# Editing a nanobody against SecB

The target is SecB, a gammaproteobacterial chaperone that keeps newly made proteins unfolded on their way to export.

Target sequence: MKLKLKSTIARKLVLIPSNEVADFENKEDFGFGFSPAFPESESNTFMVIFEAKIKVENTHLLEITYDALFETDEDVNDKFKESCFPEVNAPAIAFPYMRAFISTFLLNAGYEPIMLPSINFSALYNDR

Starting nanobody: QVQLVESGGGLVQAGGSLRLSCAASGSNSWFFRMGWYRQAPGKQRELVAAILNSGRTIYADSVKGRFTLSRDNAKNTVYLQMNSLKPEDTAVYYCNVQSIGSYWGQGTQVTVSS

In silico complex, binder last:
Amino acid sequence: MKLKLKSTIARKLVLIPSNEVADFENKEDFGFGFSPAFPESESNTFMVIFEAKIKVENTHLLEITYDALFETDEDVNDKFKESCFPEVNAPAIAFPYMRAFISTFLLNAGYEPIMLPSINFSALYNDR
Amino acid sequence: QVQLVESGGGLVQAGGSLRLSCAASGSNSWFFRMGWYRQAPGKQRELVAAILNSGRTIYADSVKGRFTLSRDNAKNTVYLQMNSLKPEDTAVYYCNVQSIGSYWGQGTQVTVSS
């Protein structure tokens, strides 16, 4: 089974002033979640959707939705959907792209860039 | 530390309905993906439905059209409406909340009799 990252898109990207965010001071500096998304029809493609929230210099919250489109060399069937590939391998491939995108975006927007930490997607999967 | 309070399980006849709820509380964490997994005896735990912070829902093929997941962001609560229940839906249902790590409820039994 081979996974090919075909494209990425920042579908939502918003900087929100901290005074517009409930309980901002008490929230952690970084959080994220993700999920695979599969087409309704038979296909050799699927997506990994990331959502993340990052505190920027204690003045803003960055919210991002980042979609990664994957192509497989075999059909995305029920066996594949239940495997670790969409929950481990695919997000592990795509996450560094989101990390780089966020760092570059913040730099270009006039902020100190933030480097997101490495994520152990195998550990997250095995916690099931 | 995240705490999860599950409710709504029970015994129901085939064709019937149940509504599960799960409220998340108690931490400085951001909540992202929330949803439900289930595990029948002798089977691996499987995703039933998940809802992203954006409101996008993801369903297992076996429950599409019968189950509806919704989310109340103000209460950090998800609801799983289960209609047209079948005996093969019998399992322990676990609430799952994704932050940086994963958090799990204690599980609630759903039993569908013929």

The site centres on two SecB strands, one running from F30 to A37 and the other carrying I49, E51, A52 and K53. A loop bearing K27 and E28 borders them, and E87 and the C-terminal residues L124, D127 and R128 also lie within reach of the binder. Numbering is sequential along each chain, so nanobody positions do not follow an antibody scheme. The structures and binding effects described here, however plausible, are computed predictions and have not been measured.

Each candidate is a single edit to the working design, the best one so far, which at first is the starting nanobody.

## First edits in CDR1 and CDR2

The first candidate, S29->V in CDR1, is expected to reduce affinity. Binder S29 hydrogen bonds to target K27 through its backbone. Valine keeps that bond and adds a contact with target E28, so the contacts do not explain the loss. One possibility is that a branched side chain suits this part of the loop less well than serine. S29 stays.

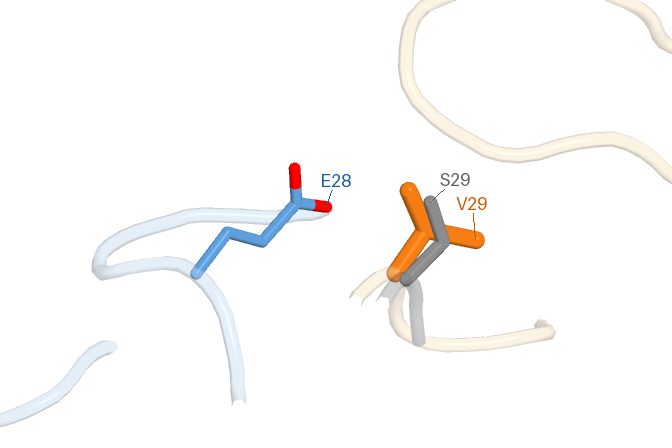
S29->V beside target E28, with the old side chain in gray, the new one in orange and the target in blue. These views use one predicted model apiece and draw its polar contacts as dashes; the text follows the consensus of the predictions, so the two can differ.

In CDR2, L52->N is expected to reduce affinity sharply. Binder L52 rests against target I49 and E51, and with asparagine there the model finds no reliable placement for the nanobody. There are no new contacts to inspect, but a polar amide is probably a poor partner for the hydrocarbon of I49, where it would give up water without gaining hydrogen bonds. The leucine is retained.

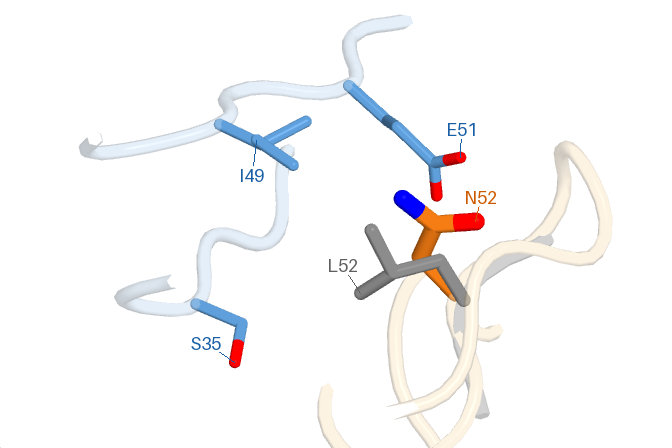
L52->N laid onto the earlier design's pose, with target S35, I49 and E51.

Back in CDR1, R33->Y brings a large drop in predicted affinity. Binder R33 hydrogen bonds to target S35 and the backbone of F34, and forms a salt bridge with E87, although it also lies near the positive R128. The tyrosine variant has no dependable bound structure. A rigid, neutral ring presumably cannot replace a flexible cation that serves several partners at once, and the edit is dropped.

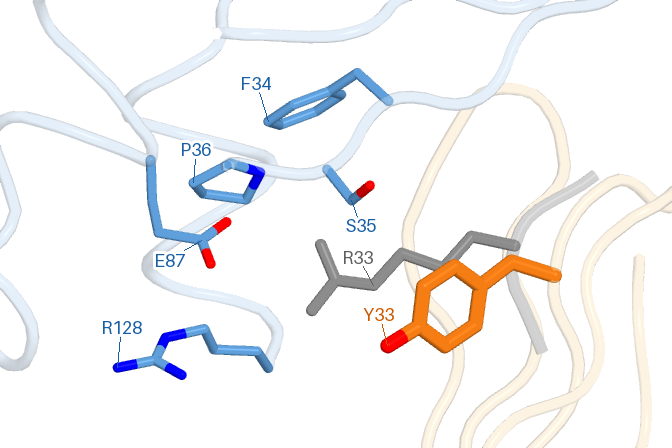
R33->Y with target F34, S35, P36, E87 and R128.

## Around target E51 and K53

N53->E, in CDR2, is expected to enhance affinity. The backbone of binder position 53 hydrogen bonds to target E51 both before and after the edit, and the glutamate adds a salt bridge with target K53. That pairing appears to outweigh two possible costs: the new carboxylate sits near the like charge of E51, and binder S99 loses a hydrogen bond to target E28. E53 enters the working design.

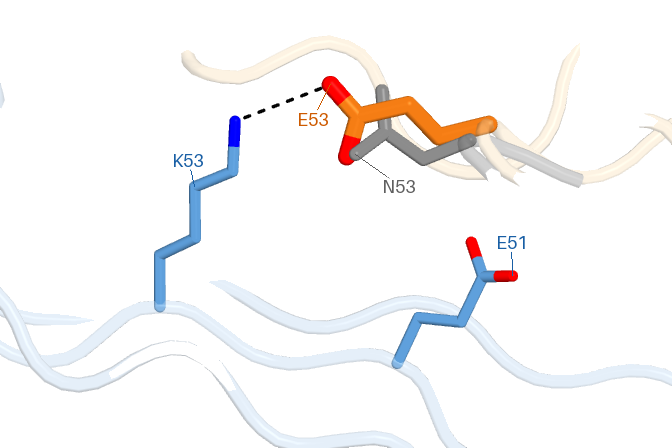
N53->E with target E51 and K53.

At the next position, S54->R is expected to reduce affinity greatly. Binder S54 holds target E51 with both its backbone and its hydroxyl. Arginine keeps the backbone bond, gives up the side-chain bond, and reaches a salt bridge with target E63 while coming close to the positive K12. The lost bond and the nearby like charge probably cost more than the new pairing returns, so a salt bridge has to be judged together with its surroundings. S54 remains.

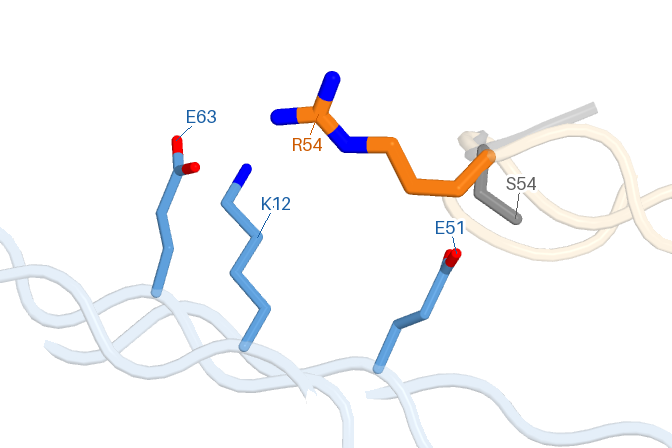
S54->R with target K12, E51 and E63.

## CDR1 along the strands and the adjoining loop

With F32->Y, predicted affinity is about unchanged. Binder F32 lies across both strands, touching target G31, F32 and G33 on one and E51, A52 and K53 on the other. Because glycine has no side chain, this surface leaves room for a flat ring. Tyrosine touches the same residues, while small changes elsewhere seem to cancel: binder S99 gains a bond to the target F32 backbone and L52 meets G33, but W30 loosens from target E28 and E53 loses its backbone bond to E51. The working design keeps phenylalanine.

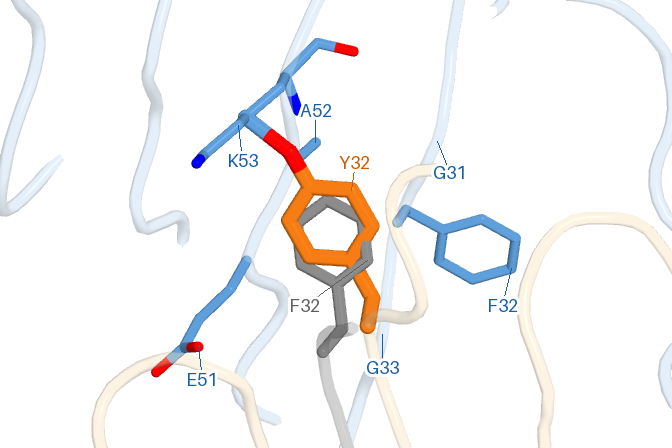
F32->Y over target G31, F32, G33, E51, A52 and K53.

The candidate R33->L is expected to reduce affinity by a wide margin. In the working design, the arginine bonds to the target F34 backbone and pairs with E87, whereas leucine only grazes F34. New contacts from binder L52 to target G33 and from binder S102 to target D127 do not make up the difference. Together with the tyrosine result, this suggests that the position depends on arginine's charge, reach and hydrogen bonding. R33 is kept.

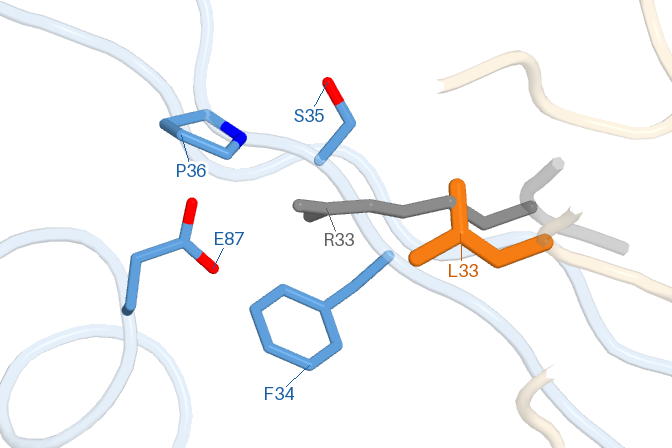
R33->L with target F34, S35, P36 and E87.

A steep fall in affinity is predicted for S29->Y. Serine's backbone bond to target K27 could in principle be made by tyrosine too, yet this variant cannot be placed on SecB with confidence. As with valine, the difficulty may lie in fitting a larger side chain into the loop while preserving its shape. The edit is set aside.

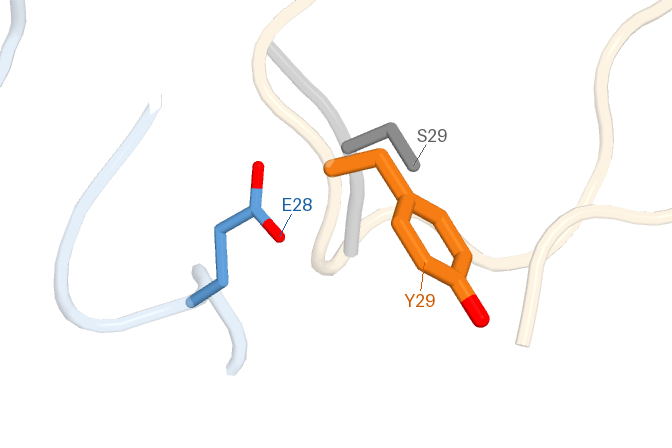
S29->Y beside target E28.

One residue earlier, N28->D is expected to enhance affinity. Binder N28 leans on target K27 and shares a backbone-to-backbone hydrogen bond with target E28. Aspartate keeps the bond and loses the K27 contact, while binder S99 gains a hydrogen bond to the target F32 backbone. The local contacts do not account for the gain. Longer-range attraction to K27 or a small shift in how the nanobody sits might contribute, although no salt bridge appears. D28 joins E53 in the working design.

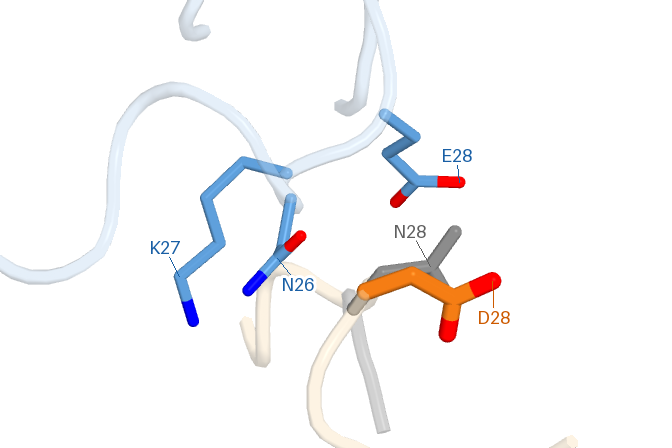
N28->D with target N26, K27 and E28.

F32->E is expected to reduce affinity severely. The edit removes the binder ring that spans target G31 to G33 and E51 to K53, and no trustworthy complex results. Glutamate would cover less of that surface and would put a partly buried negative charge beside target E51. Since tyrosine is tolerated here, an aromatic ring looks like the important feature. Binder F32 stays.

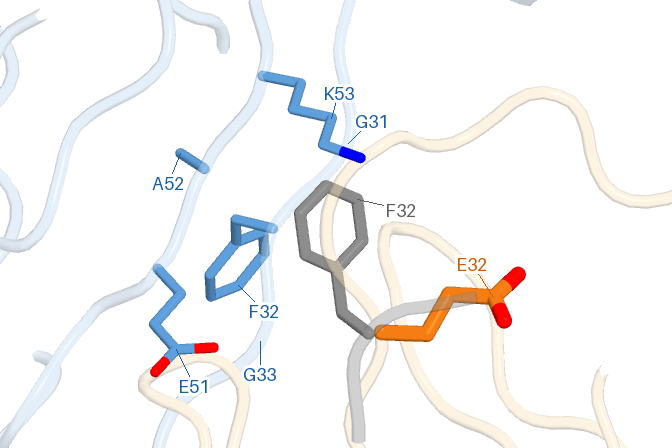
F32->E laid onto the earlier design's pose, with target G31, F32, G33, E51, A52 and K53.

For S29->P, the computed affinity is far lower. The serine backbone bonds to target K27, while the proline variant has no reliable binding geometry. Proline lacks a backbone NH and restricts the chain's angles, either of which could disturb this loop. Valine, tyrosine and proline all fare worse than serine, which points to a need for a small residue that leaves the backbone free. Serine is again retained.

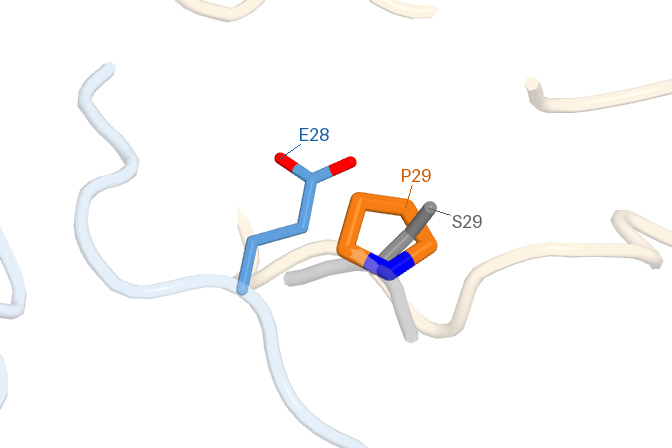
S29->P beside target E28.

## CDR3 at the strand backbone

In CDR3, S99->Y is expected to reduce affinity substantially. Binder S99 hydrogen bonds to the backbone of target F32, and with tyrosine the nanobody's position becomes uncertain. A side chain this close to the target's main chain probably has too little room for a large ring. The working design is unchanged.

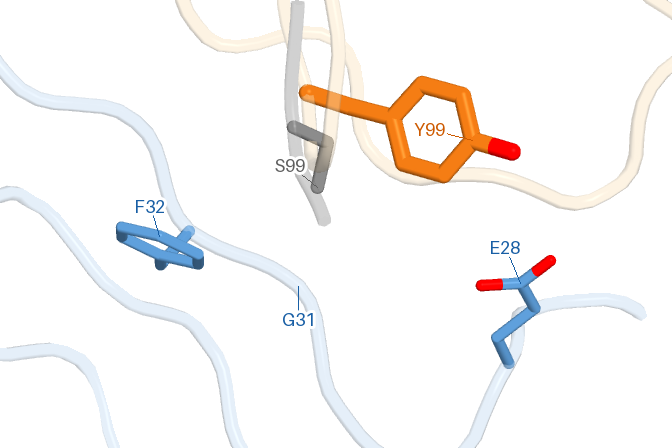
S99->Y with target E28, G31 and F32.

At the same position, S99->N is expected to enhance affinity. Asparagine keeps the bond to the target F32 backbone and adds one to target E28, two partners that serine reaches only one at a time in the earlier working designs. Elsewhere, binder Q98 regains its contact with target G33 and its bond to the F34 backbone, and binder L52 again meets I49. A compact amide seems long enough to bridge both partners without the crowding suspected for tyrosine. N99 is carried forward with D28 and E53.

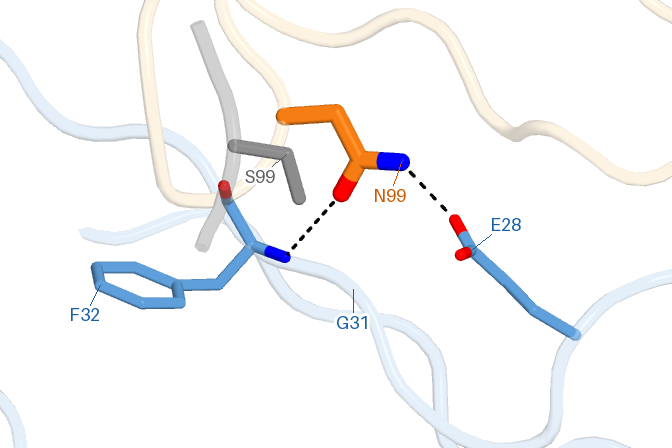
S99->N with target E28, G31 and F32.

## Near target I49 and L124

L52->P leaves the expected affinity roughly where it is. Binder L52 now contacts target S35, I49 and E51, whereas proline only brushes S35 and E51. Binder R33 also loses its salt bridge with E87, and binder R56 its contact with I49. The contacts do not explain why these losses cost so little. Set against the asparagine result, the outcome suggests that nonpolar character or loop shape matters more here than leucine's exact fit. With no gain predicted, L52 stays.

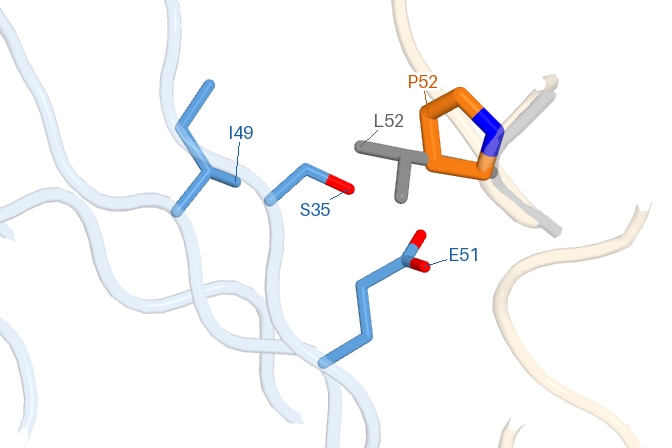
L52->P with target S35, I49 and E51.

Little change in affinity is expected from G101->D in CDR3. Glycine and aspartate both make only glancing contact with target L124, although the neighbouring binder I100 loses its own contact with that residue. Position 101 appears to sit at the rim of the interface, where a carboxylate can remain in water. The edit is not adopted.

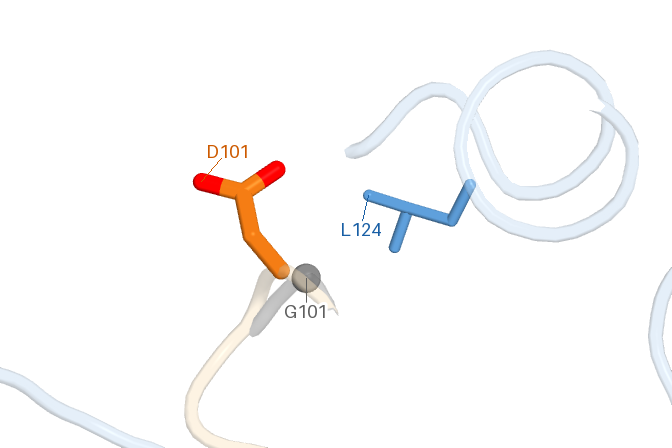
G101->D near target L124.

## The interface as a whole

The best design carries N28->D, N53->E and S99->N, one edit in each CDR. Its modelled interface is confident, and its predicted affinity is far better than that of the starting nanobody.

Final sequence: QVQLVESGGGLVQAGGSLRLSCAASGSDSWFFRMGWYRQAPGKQRELVAAILESGRTIYADSVKGRFTLSRDNAKNTVYLQMNSLKPEDTAVYYCNVQNIGSYWGQGTQVTVSS

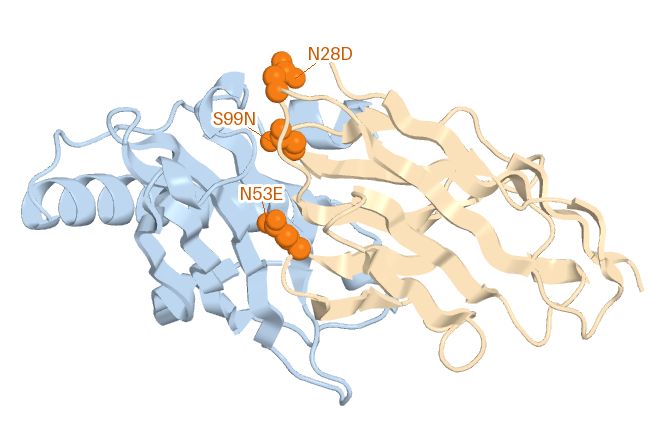
The final complex, with SecB in pale blue, the nanobody in pale orange and the side chains that differ from the start as orange spheres.

The predictions favor a binder that covers the glycine-containing strand surface with a ring and hydrogen bonds to the backbone alongside it. That means an aromatic residue at binder position 32, arginine at 33 to reach target F34, S35 and E87, and asparagine at 99 to link target E28 with the F32 backbone. Binder W30, Q98 and I100 also make substantial contact, though no candidate tests them.

In CDR2, the predictions favor a nonpolar residue at 52, glutamate at 53 facing target K53, and serine at 54 bonded to target E51. Beside the target's K27 and E28, they prefer aspartate at binder position 28 and serine at 29, while position 101 accepts either glycine or aspartate. They argue against bulky or backbone-restricting residues at 29, an acid at 32, neutral hydrophobic or aromatic replacements at 33, a polar amide at 52, a long cation at 54 and a large ring at 99.